The target is a DUF1579 domain-containing protein from Flavobacteriales.

Target sequence: MMFKMFRFAFPLLLLFSGLMMNSPANGQASDWMFALEGTYVGRFEMPAGEGDMMRTVDARMDGKRSGAEDGFVLQFARESEDGIVKEAQMWSWNAFAGALDVTAIQDGQRNETQWYAAPKGLAVNLTRGGAVDGAAAIERLRLERLPGQLRMTKQYNLGDGEWTLQWRYILDDFVAED

Starting binder: DMTLEELVDAIIDEIERVIGRKLTPEEREELEELLSDLINFLRGGDDYDVDYEEKGFKMDDDDIAILVDYFVRRRR

Co-folded model of the target and the binder:
């Protein structure tokens, strides 16, 4: 069940054939995906107009195994001006593409995206080519699994090297005492 | 309009028809729980039974198809 794709320096010699000759052949679920399992309570932050103004609302997330080794289900809820916004995401790791397929459902709207994953220390950057207001952009979803906390930060870059925040979940593990 | 239980059973029946086999009792119970939570969540219901029964369950056919397609791919 181990992640077989490997890019780190010290095992380079051991994984040379893997790096040069193939991607993982099996639909191994990413350890970072299943590390999201659990119930979380926290906040959703987004820019509120111009400047550095931020709006922060209460939010929660549940991450659940889908019953398949390459799938994962996330359920987000956050407050908004129009009540509670609920979004479900069905994640599917595509080992042949080296990418995460995401189907999102929110208020009868459906969205399918594909993201390329790059681990970075204790974080994972999920990136895709997209558009913001009709302009081509690189979209990034950064997942940071910290002790007792999950951060999910959505940003975009118009190709100028500047990352603009779209929103962020800051989610604390829901841990009943004792 | 269906109850949540009726909708979940219908979705699972469709999954079984598409994959060409019946789920084991264990598979079905796991999927029932997952789908019930997911559908109730998407419908904006509370996590208590009263909201399930009072709201009735009407779900867009396209959303149902997405759920069927997602869960079928992992169970062939």
């Amino acid at each position: 069940m181990m992640f077989k794709m490997f890019r780190f320096a010290f095992p380079l010699l051991l994984l040379f054939s893997g790096l040069m000759m193939n991607s993982p052949a099996n639909g191994q679920a990413s350890d970072w995906m299943f590390a999201l399992e659990g119930t979380y309570v926290g906040r959703f932050e987004m820019p509120a107009g111009e400047g550095d103004m931020m709006r922060t609302v209460d939010a929660r997330m549940d991450g659940k195994r889908s019953g398949a080794e390459d799938g994962f289900v996330l359920q987000f809820a956050r407050e908004s001006e129009d009540g509670i916004v609920k979004e479900a995401q069905m994640w599917s790791w595509n080992a042949f593409a080296g990418a995460l397929d995401v189907t999102a459902i929110q208020d009868g709207q459906r969205n399918e995206t594909q993201w390329y994953a790059a681990p970075k220390g204790l974080a994972v950057n999920l990136t895709r080519g997209g558009a913001v207001d009709g302009a081509a952009a690189i979209e990034r979803l950064r997942l940071e699994r910290l002790p007792g906390q999950l951060r999910m930060t959505k940003q975009y870059n118009l190709g100028d090297g500047e990352w603009t925040l779209q929103w962020r979940y800051i989610l604390d593990d829901f841990v009943a005492e004792d | 309009d269906m109850t949540l239980e009726e909708l979940v059973d219908a979705i699972i029946d469709e999954i079984e028809r598409v994959i060409g086999r019946k789920l084991t009792p264990e598979e079905r119970e796991e999927l029932e729980e997952l789908l019930s939570d997911l559908i109730n969540f998407l419908r904006g219901g509370d996590d208590y039974d009263v909201d399930y029964e009072e709201k009735g369950f009407k779900m867009d056919d396209d959303d149902i198809a997405i759920l069927v397609d997602y869960f079928v791919r992992r169970r062939r």

All structures and binding changes here are computed, not measured, and reflect a model's assessment of each variant's interface.

## Round 1: positions 60, 70 and 71

Mutating the binder's aspartate 60 to asparagine, tyrosine 70 to methionine and phenylalanine 71 to histidine is predicted to destabilize the complex severely. The variant cannot be placed reliably. In the starting design, which remains the template, Asp60 forms a salt bridge with target Arg110. Tyr70, on helix 3, rests against target Ser66, Met90 and Trp91 and hydrogen-bonds to the backbone of Phe72 and Trp91. Losing either could matter, whereas Phe71 only grazes the target.

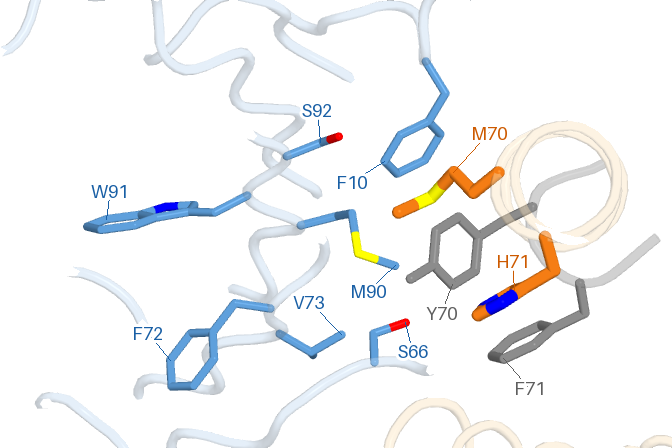
Tyrosine 70 to methionine and phenylalanine 71 to histidine, with old side chains gray, new ones orange and target residues, including Ser66, Met90 and Trp91, blue. The close-ups each come from a single predicted structure, whose polar contacts are dashed; the text follows the consensus of the predictions, so the two can differ.

## Round 2: positions 42, 62 and 71

With leucine 42 to proline, aspartate 62 to arginine and phenylalanine 71 to isoleucine, the binder comes out far behind in the prediction. Its pose is uncertain. Leu42 normally meets target Ala88 and Ile105, and proline may distort helix 2 there. Arg62 also puts a positive charge where aspartate paired with target Arg110.

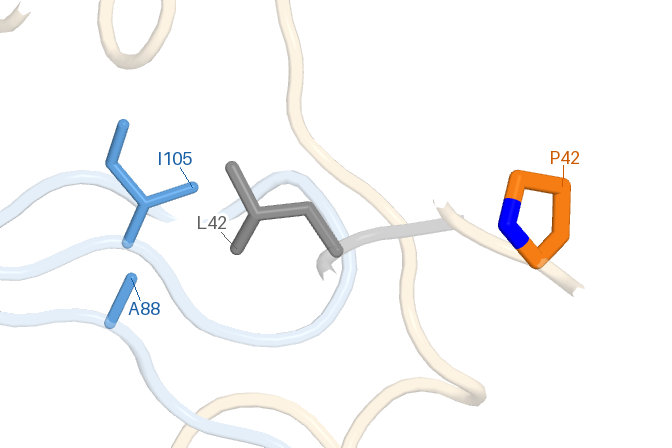
Leucine 42 to proline, overlaid on the template's pose beside target Ala88 and Ile105.

## Round 3: positions 34, 38 and 63

Leucine 34 to threonine, leucine 38 to valine and aspartate 63 to glutamate together are predicted to destabilize the complex greatly. The two helix 2 leucines lie against target Ser66 and Gln75, respectively, while their smaller replacements hardly reach the surface. Glu63 keeps its charge but loses the salt bridge to target Arg110, and binder Arg74 loses its bridge to target Asp70.

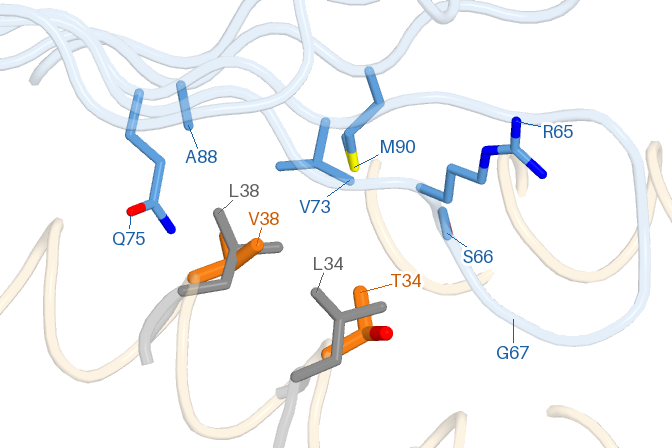
Leucine 34 to threonine and leucine 38 to valine, near target Ser66, Val73 and Gln75.

## Round 4: positions 41, 62 and 63

Changing phenylalanine 41 to valine, aspartate 62 to serine and aspartate 63 to asparagine leaves the design far behind in the prediction. No dependable pose emerges. Phe41, on helix 2, spreads across target Gln75, Phe76, Lys86, Glu87 and Ala88, a stretch of sheet that valine is probably too small to cover. The other mutations remove charges that paired with target Arg110.

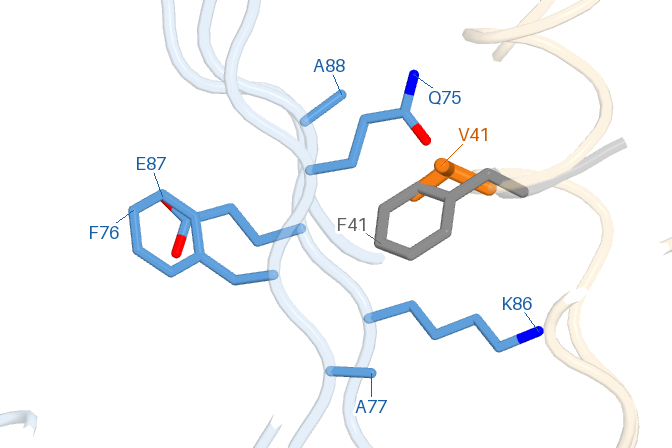
Phenylalanine 41 to valine, by target Gln75, Phe76, Lys86 and Ala88.

## Round 5: position 48

Tyrosine 48 to glutamate leaves the prediction essentially unchanged. Neither side chain makes lasting contact with the target from this loop, and the template keeps its tyrosine.

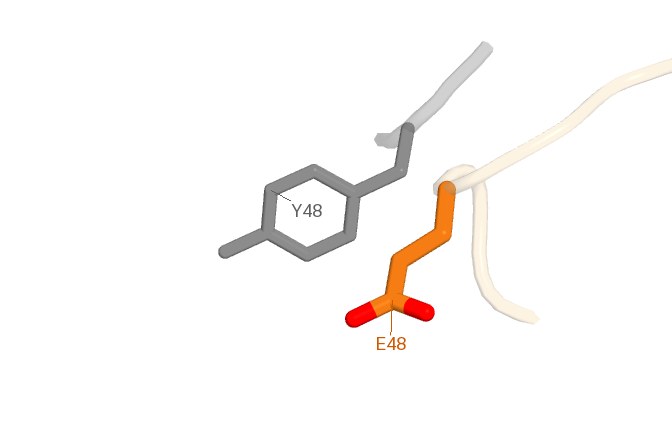
Tyrosine 48 to glutamate, with no target residue near enough to draw.

## Round 6: position 38

On its own, leucine 38 to methionine is predicted to destabilize the complex sharply. Leu38 sits against target Gln75, and the variant has no trustworthy pose to compare. Methionine is also hydrophobic, so leucine's branched shape may be what counts, though the contacts do not explain so large an effect.

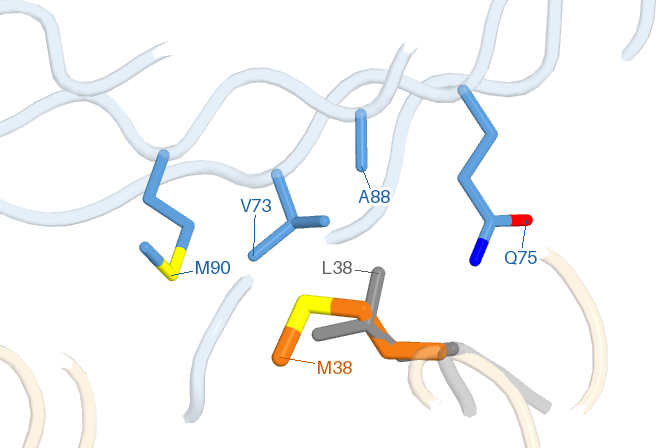
Leucine 38 to methionine, among target Val73, Gln75, Ala88 and Met90.

## Round 7: positions 44, 63 and 70

The combination of glycine 44 to glutamine, aspartate 63 to leucine and tyrosine 70 to alanine comes out far behind in the prediction. The binder's placement becomes unreliable. Gly44, in a loop, only skims target Lys86, so the more obvious suspects are the missing Tyr70 ring and the lost bridge from Asp63 to target Arg110.

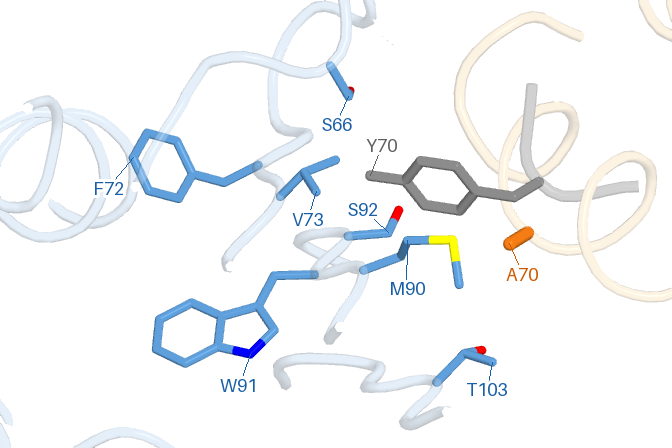
Tyrosine 70 to alanine, facing target Ser66, Met90 and Trp91.

## Round 8: positions 34, 37 and 38

Mutating leucine 34 to threonine, aspartate 37 to phenylalanine and leucine 38 to isoleucine is predicted to destabilize the complex. Phe37 trades a salt bridge with target Lys64 for packing against target Asp62, Lys64, Val73 and Gln75, and Ile38 shifts onto target Val73 and Met90. Meanwhile, Thr34 makes only glancing contact and binder Tyr70 loses its hold on target Trp91. The new packing apparently fails to make up for the losses.

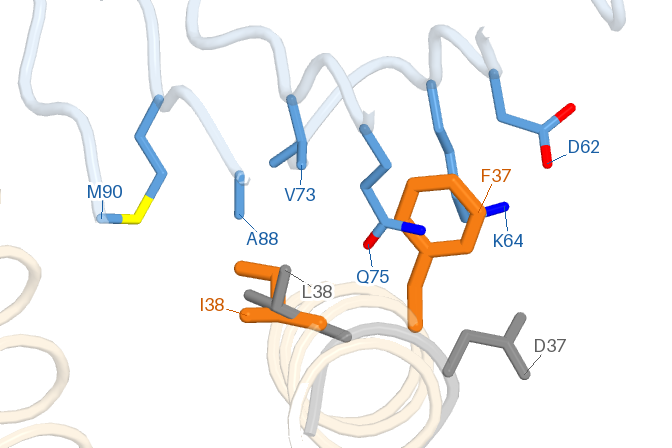
Aspartate 37 to phenylalanine and leucine 38 to isoleucine, near target Lys64, Val73, Gln75 and Met90.

## Round 9: position 70

Tyrosine 70 to arginine alone puts the binder far behind in the prediction. No convincing pose remains. The surface around target Met90 and Trp91 probably suits a flat ring much better than a flexible, charged chain.

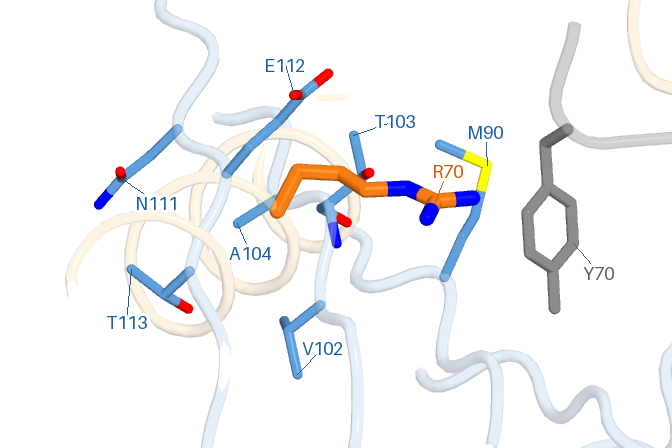
Tyrosine 70 to arginine, overlaid on the template's pose near target Met90, Thr103 and Glu112.

## Round 10: positions 54, 67 and 70

With glutamate 54 to serine, leucine 67 to isoleucine and tyrosine 70 to phenylalanine, the design comes out ahead in the prediction and becomes the template. Phe70 gives up tyrosine's hydrogen bonds but keeps its packing partners and adds target Gly71 and Val73, suggesting the hydroxyl is dispensable. Ile67 stays on target Met90, and loop position 54 has no persistent contact either way. The gain cannot be assigned to one mutation.

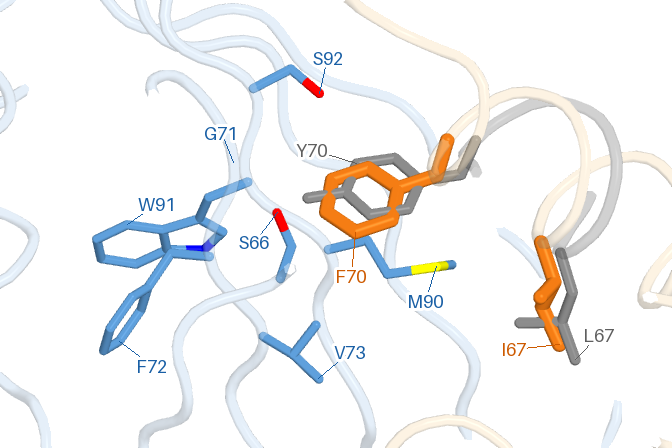
Tyrosine 70 to phenylalanine and leucine 67 to isoleucine, by target Gly71, Val73, Met90 and Trp91.

## Round 11: positions 66, 74 and 75

Isoleucine 66 to alanine, arginine 74 to valine and arginine 75 to tyrosine, all on helix 3, are together predicted to stabilize the complex, and they carry forward. Ala66 surrenders most of isoleucine's contact with target Thr103 and Arg110. Val74 exchanges a salt bridge to target Asp70 for packing against target Ala68 and Gly71, while Tyr75 preserves a hydrogen bond to the target's Ser66 backbone. A compact side chain may fit that target loop better, although helix 2 also gains contacts.

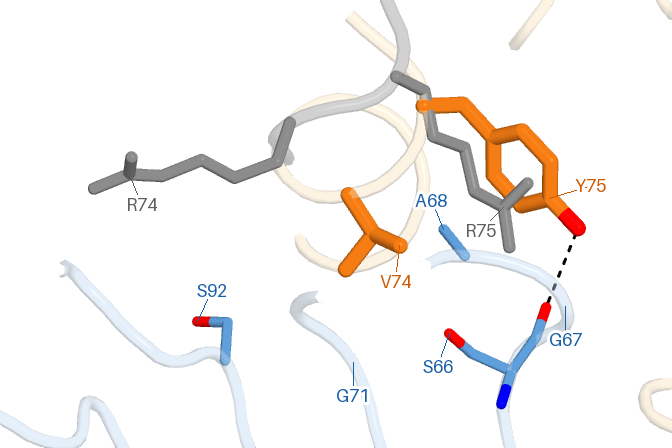
Arginine 74 to valine and arginine 75 to tyrosine, with the old binder overlaid on the new pose near target Ser66, Ala68 and Gly71.

## Round 12: position 34

Leucine 34 to glutamate comes out ahead in the prediction and joins the template. Leucine lay against target Lys64, Ser66 and Val73, whereas glutamate concentrates on Ser66 and hydrogen-bonds to it. That polar match plausibly explains the gain, even though binder Asp37 loses its bonds to target Lys64 and Gln75.

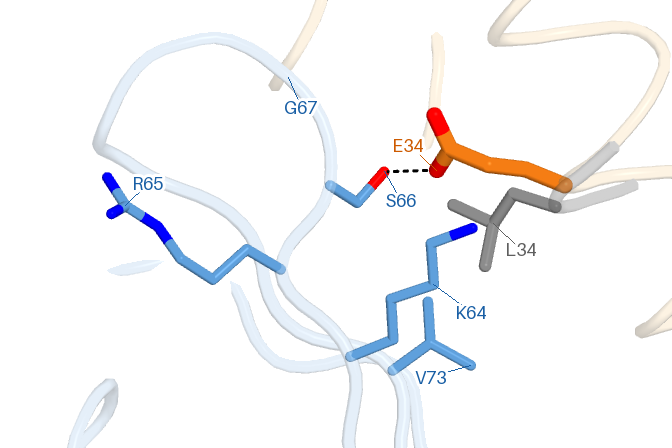
Leucine 34 to glutamate, beside target Lys64, Ser66 and Val73.

## Round 13: positions 37, 40 and 47

After aspartate 37 to arginine, asparagine 40 to valine and aspartate 47 to arginine, the prediction is about level, so the template stands. Asp37 now only brushes target Gln75, and arginine there shows no clear net cost despite approaching the positive target Lys64. Positions 40 and 47 have little or no contact before or after.

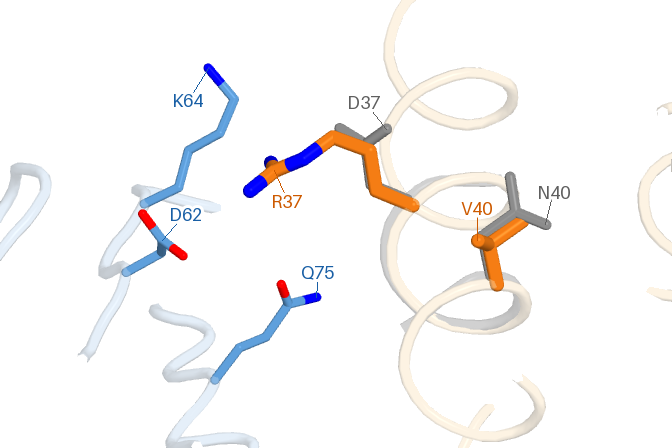
Aspartate 37 to arginine and asparagine 40 to valine, with target Asp62, Lys64 and Gln75.

## Round 14: positions 60, 66 and 70

Changing aspartate 60 to proline, alanine 66 to tyrosine and phenylalanine 70 to serine is predicted to destabilize the complex heavily. The pose is too uncertain to read. Pro60 cannot form the salt bridge to target Arg110, Tyr66 may crowd the interface, and Ser70 lacks the ring that covered target Val73, Met90 and Trp91.

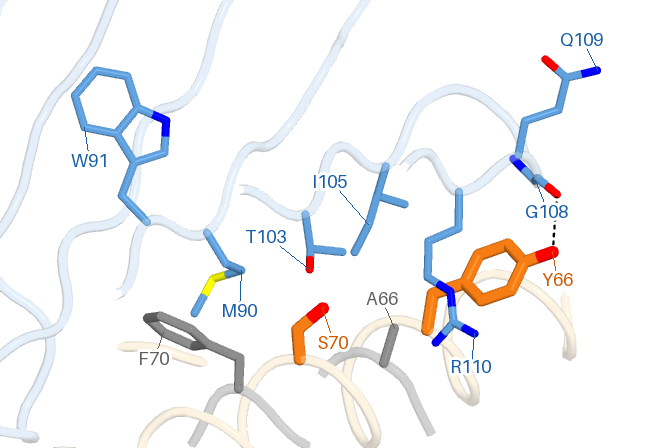
Phenylalanine 70 to serine and alanine 66 to tyrosine, near target Met90, Trp91, Thr103 and Arg110.

## Round 15: position 73

Arginine 73 to lysine makes little difference to the prediction and is not kept. This helix 3 residue swaps a hydrogen bond to target Ser92 for a salt bridge with target Asp101, apparently an even trade.

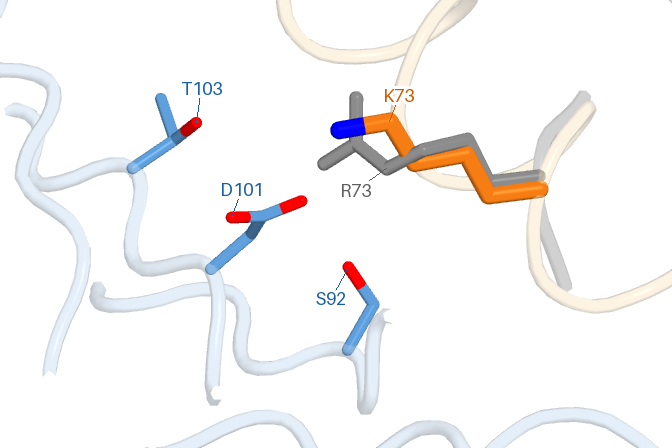
Arginine 73 to lysine, by target Ser92, Asp101 and Thr103.

## Round 16: positions 41, 64 and 75

A variant carrying phenylalanine 41 to alanine, isoleucine 64 to tyrosine and tyrosine 75 to threonine comes out far behind in the prediction. It has no well-defined placement. Ile64 makes no regular target contact and Tyr75 leans on target Gly67, so the broad footprint of Phe41 is the likeliest loss, though it is not isolated here.

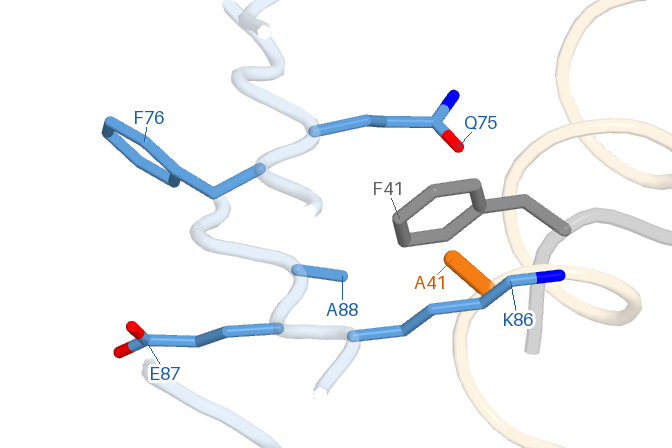
Phenylalanine 41 to alanine, facing target Gln75, Phe76, Lys86 and Ala88.

## What the predictions favor

The best design is the template from round 12, which combines the mutations of rounds 10, 11 and 12 and comes out far ahead of the start, with a confidently predicted interface.

Final binder: DMTLEELVDAIIDEIERVIGRKLTPEEREELEEELSDLINFLRGGDDYDVDYESKGFKMDDDDIAAIVDFFVRVYR

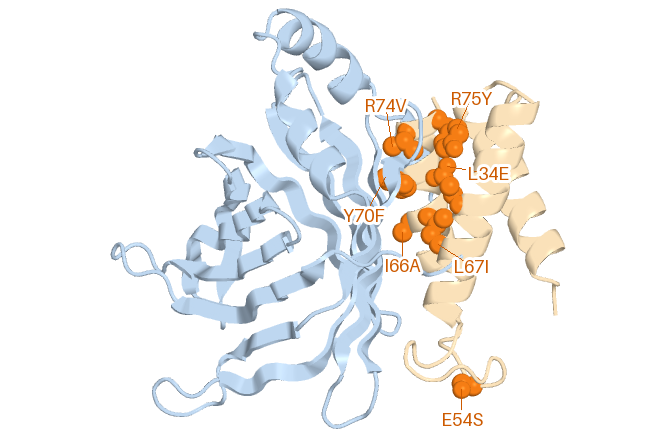
The final complex, with the target pale blue, the binder pale orange and side chains that differ from the start as orange spheres.

The predictions favor two aromatic anchors on the target's sheet. Binder Phe41 lies between target Gln75 and Ala88, flanked by Leu38 and Leu42, and binder Phe70 covers target Val73, Met90 and Trp91, supported by Ile67. The evidence is more direct for position 70, since 41 never changes alone.

Around these, the favored design has Glu34 hydrogen-bonding to target Ser66, and aspartates at 60, 62 and 63 pairing with target Arg110. Small Ala66, compact Val74 and aromatic Tyr75 are supported only as a set, while positions 37, 40, 47, 48 and 73 look tolerant.

The clearest things to avoid are methionine at 38 and arginine at 70. Every variant that removes an anchor ring, puts proline at 42 or alters one of those three aspartates is also predicted to bind far worse, although mostly with other mutations sharing the blame.